The target is the ribonuclease P protein component from Gammaproteobacteria.

Target sequence: MMGSETNSFGFSQELRLLSAKQFSFVFADANRIGNKAFTVLFRKNGQTHPRLGLAIAKKQVKLATGRNLIKRKIRESFRLNQHRLPAVDFVFMVRRDINHMDAKAIDDALAHVWRKTRKLCENY

Starting design, an 82-residue minibinder: SEEDEAEEYIDIIEVRMVLIADTASKLNKENARYKNAAKRFLRKAKKVLKENGDDLDKILELAKESKQVLAVLLKVLEAQDQ

Structure prediction before any mutation:
Amino acid sequence: MMGSETNSFGFSQELRLLSAKQFSFVFADANRIGNKAFTVLFRKNGQTHPRLGLAIAKKQVKLATGRNLIKRKIRESFRLNQHRLPAVDFVFMVRRDINHMDAKAIDDALAHVWRKTRKLCENY
Amino acid sequence: SEEDEAEEYIDIIEVRMVLIADTASKLNKENARYKNAAKRFLRKAKKVLKENGDDLDKILELAKESKQVLAVLLKVLEAQDQ
Repeated sequence: MMGSETNSFGFSQELRLLSAKQFSFVFADANRIGNKAFTVLFRKNGQTHPRLGLAIAKKQVKLATGRNLIKRKIRESFRLNQHRLPAVDFVFMVRRDINHMDAKAIDDALAHVWRKTRKLCENY
Repeated sequence: SEEDEAEEYIDIIEVRMVLIADTASKLNKENARYKNAAKRFLRKAKKVLKENGDDLDKILELAKESKQVLAVLLKVLEAQDQ
């Protein structure tokens, strides 16, 4: 089956929030996780897997190259953790402090989000 | 801190304002009253953020209102598409 080849290392569209309606769903009734790098909203989605949306504003990260780097790090971390996450829709926003964080610190902040999500959803 | 908390809610409100504007733009003329309510809310929100951006209580109240407005508009849009 094409699933192993197409998605073993990819970030398929079914794992993404793409439309304004999908973002609005989360923003209309979400739990919030905050740390130095991120403000993350999540909401139970009724699917069988988590989904990821990104809302990284120019206000917070001025240069497009910086925004793209951060998007890549979030997507890769999500892809690697997806099978240990509950079926919620995530929207990642960033905080200005992320501009002063190195790659390890950002990775640690992502791990914190995944741990806290699981803890908050433990009674799902 | 309270300053950090207010900034997080302001960021959330600002995204909701974009989503409210987008959702309202998709409403047909049978739902004009909801479009107009969205416009009034957006005007109010801009004023509150400009004049009371450092007032956590007013920011939290606006955050709650922005959530309610978005939720209503989504229900109206969903009903319109059926």

All structures and binding outcomes here are computed predictions, not measurements.

## Variant 1

What does E8P/R16K, in the binder's first helix, do to the starting design?

The variant ranks far worse, so the starting design remains the baseline. Binder E8 forms salt bridges with target R32 and R95, while binder R16 lies against target F27 and hydrogen-bonds to its backbone. The variant cannot be placed reliably on the target, so its contacts are unknown. Proline removes the negative charge and tends to distort helices, and lysine lacks arginine's flat guanidinium group; either mutation could be responsible.

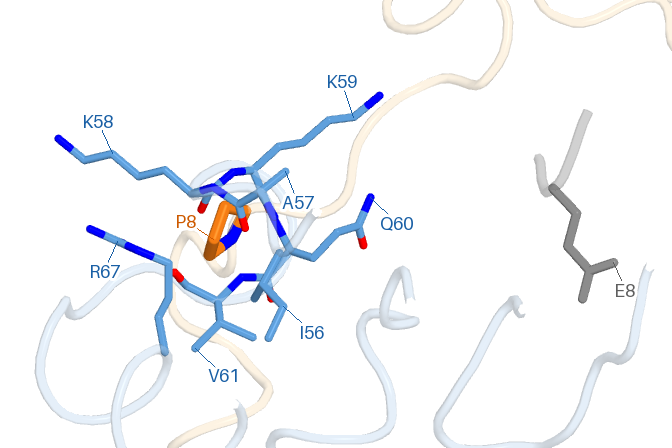
E8P, overlaid on the baseline pose near target K58, K59 and Q60, with the old side chain gray, the new one orange and target residues blue. These views use one predicted model apiece and draw its polar contacts as dashes; a bond that most other predictions lack is treated as absent in the text.

## Variant 2

How does the binder fare with E8Y/L19S?

It is a much poorer predicted binder, with no dependable bound structure. Tyrosine cannot replace the salt bridges to target R32 and R95. Binder L19 nestles against target A20, F23, S24 and F27, a largely nonpolar patch that a small, polar serine would probably cover badly. The two effects cannot be separated here.

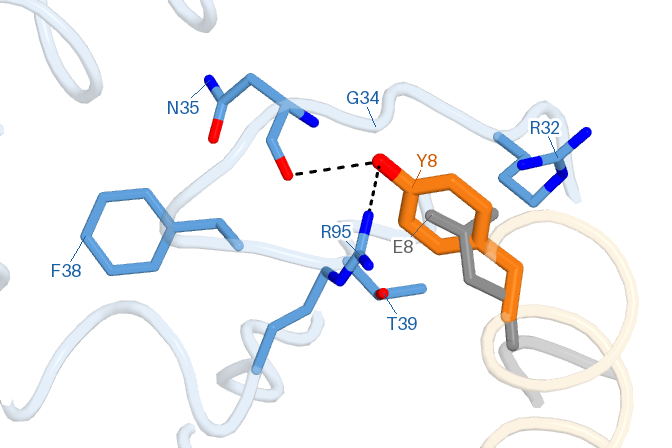
E8Y with nearby target residues, including R32, T39 and R95.

## Variant 3

Is Y9E/L19F expected to help or hurt?

The pair is expected to hurt badly. Binder Y9 rests against target R32 and hydrogen-bonds to it. Glutamate could pair with that arginine, but gives up the aromatic surface, while phenylalanine adds bulk at binder position 19. The modelled complex is too uncertain to show what either new side chain does.

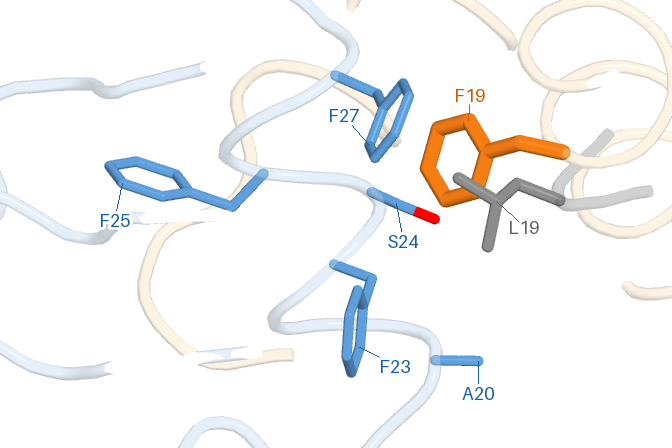
L19F, overlaid on the baseline pose, with target A20, F23, S24, F25 and F27.

## Variant 4

What happens when E8K/D11N replaces two acids in the first helix?

This variant ranks far below the baseline, and its position on the target is unresolved. Binder E8 pairs with target R32 and R95, and binder D11 with target K59. Reversing one charge and neutralizing the other plausibly spoils the match to this positive surface, though neither mutation is tested alone.

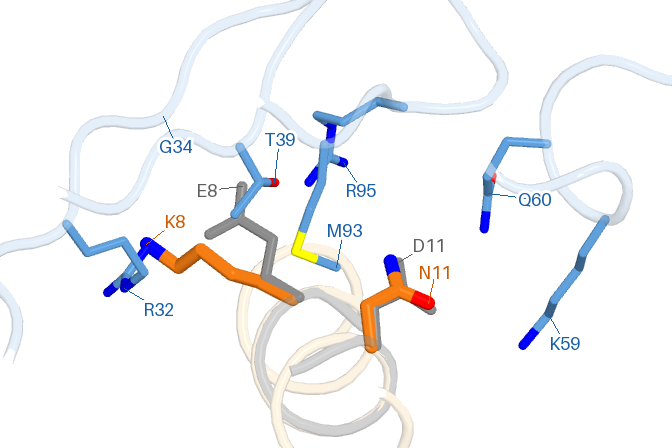
E8K/D11N, overlaid on the baseline pose, with target residues including R32, K59 and R95.

## Variant 5

What does L19F do by itself?

It makes a poorer predicted binder and is not kept. Phenylalanine meets the same target residues as leucine: A20, F23, S24 and F27. The contacts therefore do not explain the drop, although the rigid ring may fit less comfortably in this version of the interface. The larger drop in variant 3 suggests that Y9E adds a cost of its own there.

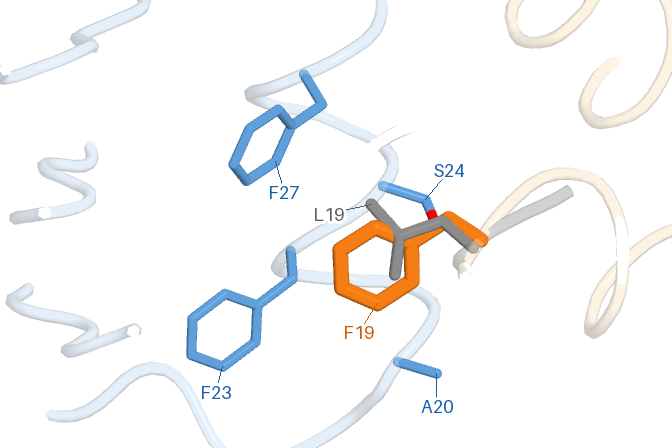
L19F beside target A20, F23, S24 and F27.

## Variant 6

How does V15F/L19F, with two rings one helical turn apart, compare with the baseline?

It ranks better and becomes the new baseline. Binder V15 touches target F27 and M93; F15 keeps both and also reaches target A55. Binder F19 retains leucine's partners, and binder I12 gains contact with target M93.

Since L19F alone ranks worse, V15F makes the difference in this background, probably by filling more of the nonpolar surface. Whether V15F needs F19 beside it is untested.

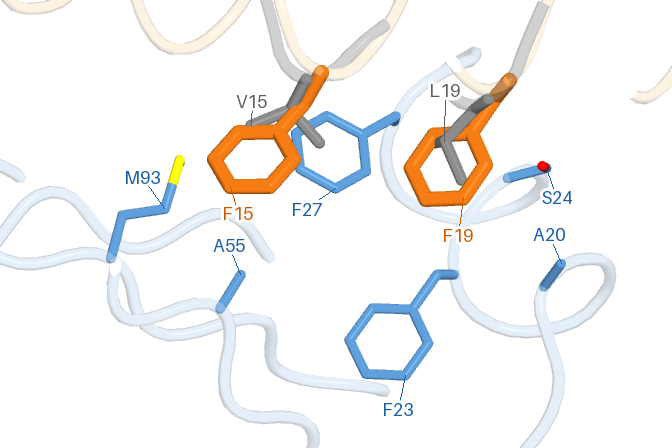
V15F/L19F with target A20, F23, S24, F27, A55 and M93.

## Variant 7

With V15F/L19F in place, what is the effect of A71D in the third helix?

The mutation is expected to hurt greatly. Both alanine and aspartate only graze target A28, so the contacts offer no clear explanation. One possibility is that a larger, charged group is poorly solvated so close to the target's surface, where a methyl group is easily accommodated.

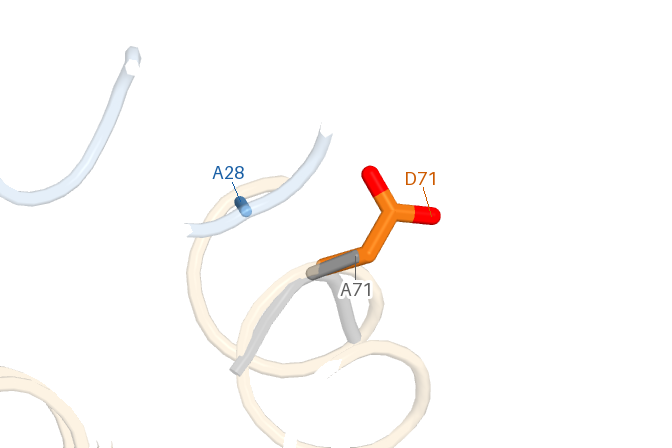
A71D next to target A28.

## Variant 8

Where does D11M, in the first helix, rank?

It ranks better, and the baseline now carries D11M/V15F/L19F. Binder D11 makes a salt bridge with target K59 and a hydrogen bond to target Q60. Methionine gives these up and instead lies against target T39, Q60, M93 and V94. Its flexible, nonpolar side chain probably extends the packing around binder F15, and that burial may be worth more than polar bonds that compete with water.

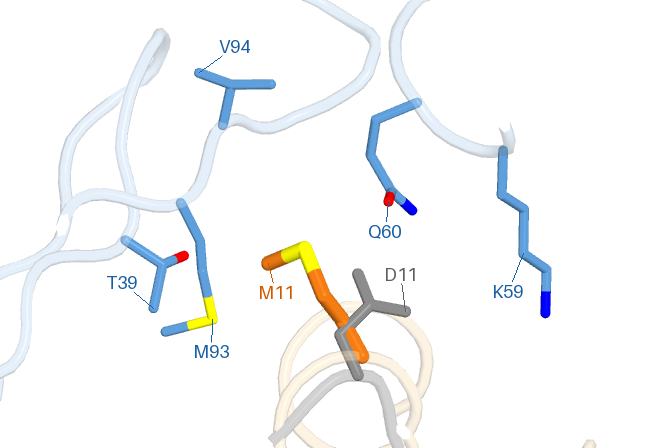
D11M among target T39, K59, Q60, M93 and V94.

## Variant 9

What follows from L70F in the third helix?

The result is a far poorer predicted binder, so L70 stays. Both side chains contact target S24, F27 and A28, but the interface changes elsewhere. Binder E8 loses its hydrogen bond to target T39, binder F19 leaves target S24, and binder I12 trades target M93 for L41, while binder K67 gains packing against target D29. The larger ring may be nudging the binder out of its earlier fit.

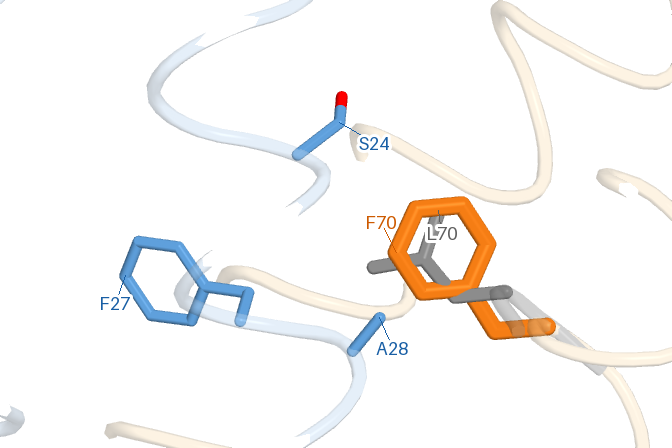
L70F with target S24, F27 and A28.

## Variant 10

Does V18K/K64E, spanning the first and third helices, alter the ranking?

The variant ranks about the same and is not carried forward. Neither position touches the target consistently, before or after mutation. The salt bridge between binder K67 and target D29 disappears, which suggests that the prediction depends little on it.

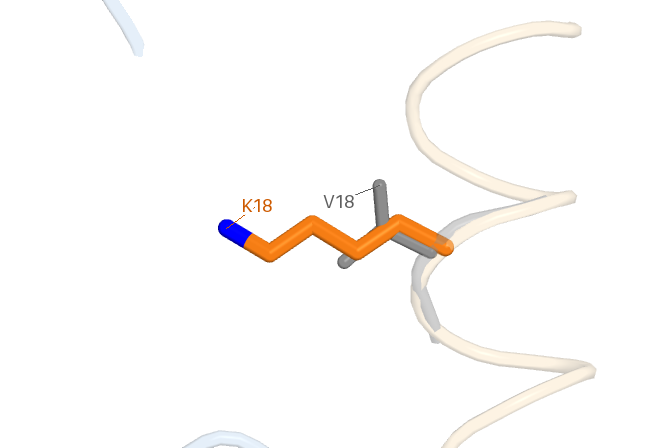
V18K, with no target residue close enough to be drawn.

## Variant 11

What about K64E alone?

Predicted binding is essentially unchanged, and the baseline stands. Binder position 64 again has no lasting target partner, and binder K67 again loses its salt bridge to target D29. K64E is thus enough to cause that loss, perhaps because the new glutamate competes for the nearby lysine on its own helix.

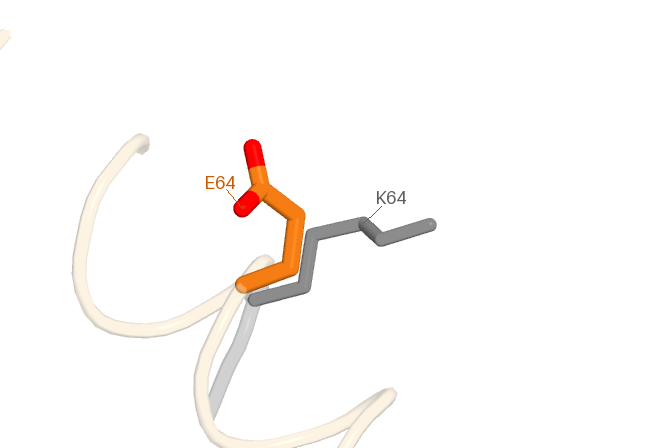
K64E, with no target residue within drawing distance.

## Variant 12

How does the binder respond to L77A in the third helix?

It ranks roughly level with the baseline, which keeps L77. Neither leucine nor alanine makes persistent contact with the target here, so shortening the side chain probably takes little away from the interface.

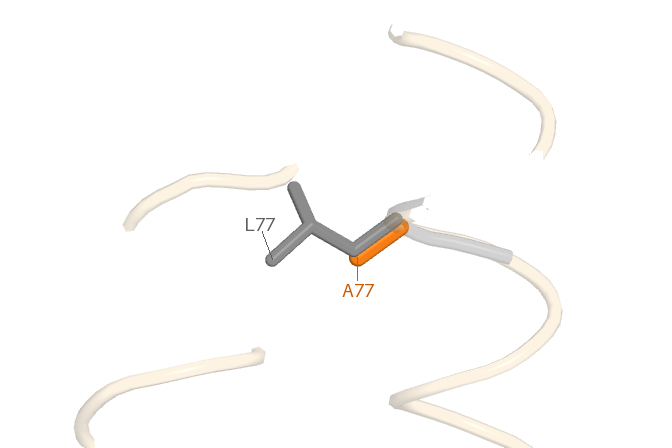
L77A, with no target residue near enough to show.

## Variant 13

What does F19N do in the first helix?

It ranks worse, and F19 is retained. The ring spans target A20, F23, S24 and F27, whereas asparagine touches only S24. A small polar amide leaves the target's alanine and aromatic rings without this partner, which likely explains the decline.

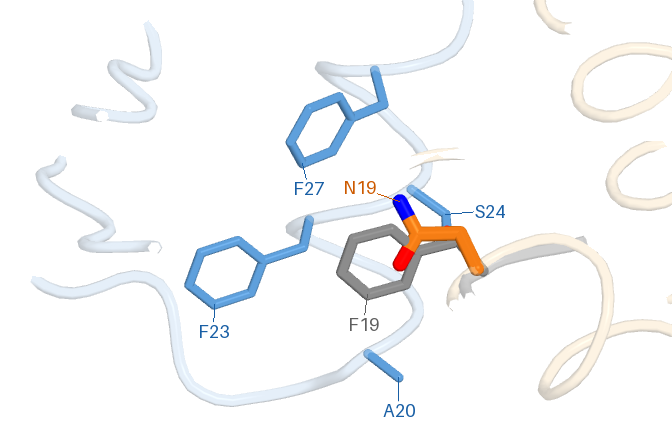
F19N with target A20, F23, S24 and F27.

## Variant 14

How does E78N, near the end of the third helix, fare?

It is expected neither to help nor to hurt appreciably, and is not kept. Binder E78 has no regular target partner, while N78 hydrogen-bonds to target K21. Elsewhere, binder D4 loses its salt bridge with target R95. The gain and loss may cancel, or both may be minor.

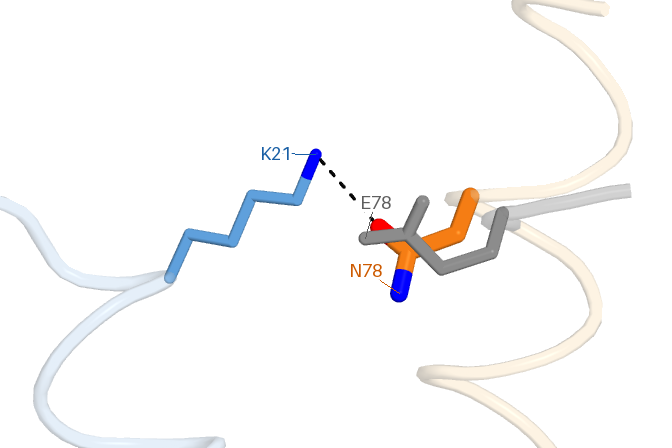
E78N beside target K21.

## Variant 15

What comes of reversing a first-helix charge with D22K?

The ranking hardly moves, and the baseline is unchanged. Aspartate and lysine each only brush target A20. With no charged target partner in contact, the sign of the charge seems to matter little here.

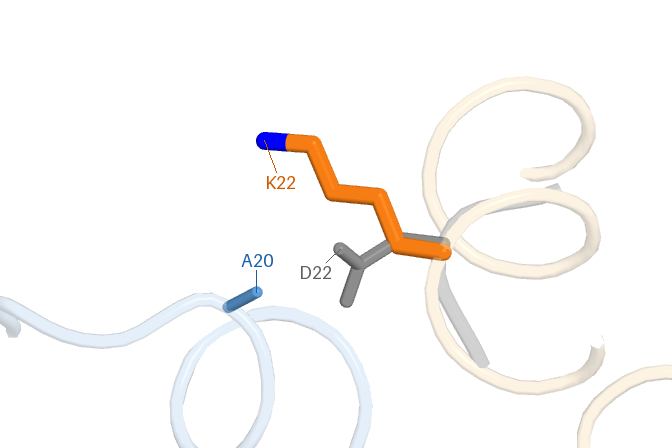
D22K near target A20.

## Variant 16

How does L70K/E78G, in the third helix, compare?

It is a much poorer predicted binder, and no trustworthy bound arrangement emerges. Binder L70 sits against target S24, F27 and A28, where lysine would bring a charge to a mostly nonpolar surface. Binder E78 has no stable target contact, but glycine could loosen the helix. L70K is the likelier cause, given the result for L70F, but this pair does not isolate it.

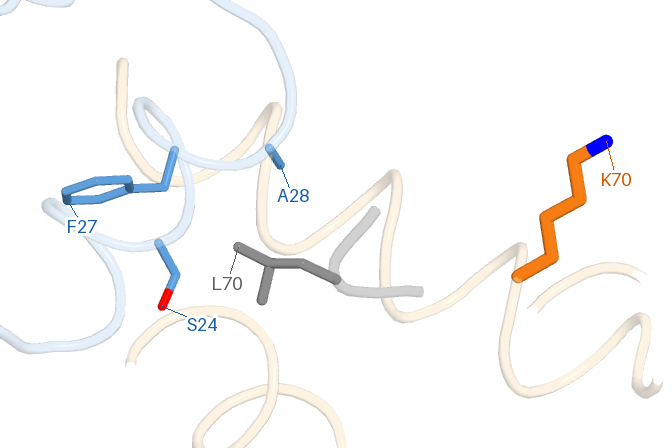
L70K, overlaid on the baseline pose, with target S24, F27 and A28.

## Variant 17

What is the effect of N36D/E78N, in the second and third helices?

The pair ranks about even with the baseline and is not adopted. Binder position 36 makes no sustained target contact as either residue. Binder N78 again hydrogen-bonds to target K21, and as in variant 14, that bond brings no evident advantage.

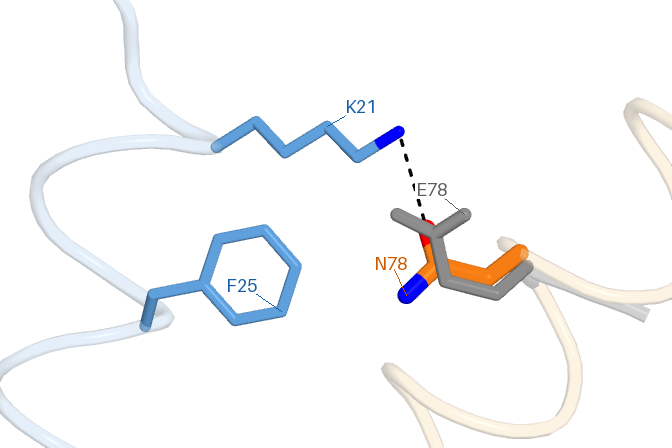
E78N with target K21 and F25.

## Variant 18

What happens with R16F in the first helix?

The variant ranks far worse, so R16 stays. Arginine both lies against target F27 and hydrogen-bonds to its backbone. Phenylalanine touches target S24 and F27 but cannot make that bond, and the binder shifts.

Binder D4 loses its salt bridge to target R95, binder E8 its hydrogen bond to target T39, and binder F15 its contact with target M93. New contacts from binder I12, F15 and F19 to target F27, F23 and S19, respectively, apparently do not compensate. The backbone hydrogen bond may help hold the helix in register.

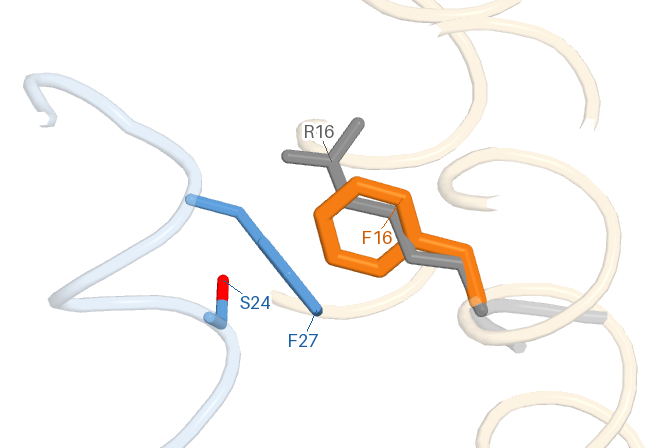
R16F, with the baseline binder overlaid on the variant's pose, beside target S24 and F27.

## The resulting design

The best design overall is variant 8, which carries D11M/V15F/L19F. It ranks far better than the starting design, and its interface is predicted with confidence.

Final sequence: SEEDEAEEYIMIIEFRMVFIADTASKLNKENARYKNAAKRFLRKAKKVLKENGDDLDKILELAKESKQVLAVLLKVLEAQDQ

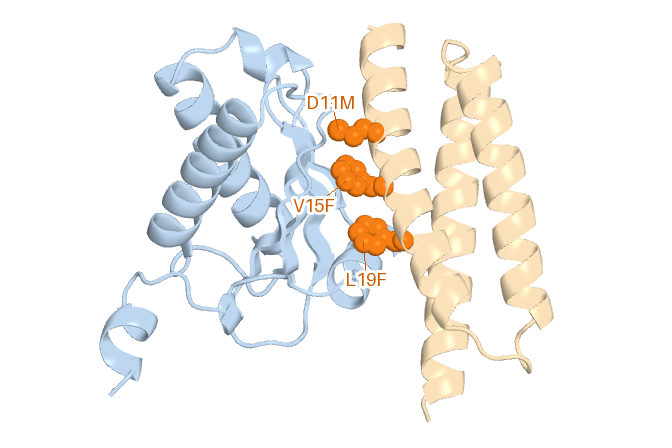
The whole final complex, with the target pale blue, the binder pale orange and the side chains of D11M/V15F/L19F as orange spheres.

## What this target wants

The predictions favor a continuous nonpolar stripe along the binder's first helix. Binder M11 and I12 cover target T39 and M93, binder F15 reaches target F27, A55, A57 and M93, and binder F19 covers target A20, F23, S24 and F27. Methionine is preferred to aspartate at position 11, and phenylalanine to valine at 15, at least alongside F19. Position 19 suits a sizeable nonpolar residue, but its neighbors matter to any comparison: with V15 present, leucine ranks above phenylalanine.

Polar contacts border this stripe. Binder D4, E7, E8 and E14 pair with target R95, R96, R32 and K59, respectively, and binder Y9 also hydrogen-bonds to target R32. The predictions favor keeping binder R16 for its bond to the backbone of target F27. Keeping an acid at binder position 8 also looks prudent, although each replacement there comes with a second mutation.

On the third helix, binder L70 rests on target S24, F27 and A28, flanked by binder K67 and L74. The predictions favor leucine at 70 and a small, uncharged alanine at 71. The mutations tried at binder positions 18, 22, 36, 64 and 77, along with E78N, make little difference. The changes to avoid are a small polar residue at 19, phenylalanine at 16 or 70, aspartate at 71 and, less certainly, lysine at 70 or glutamate at 9.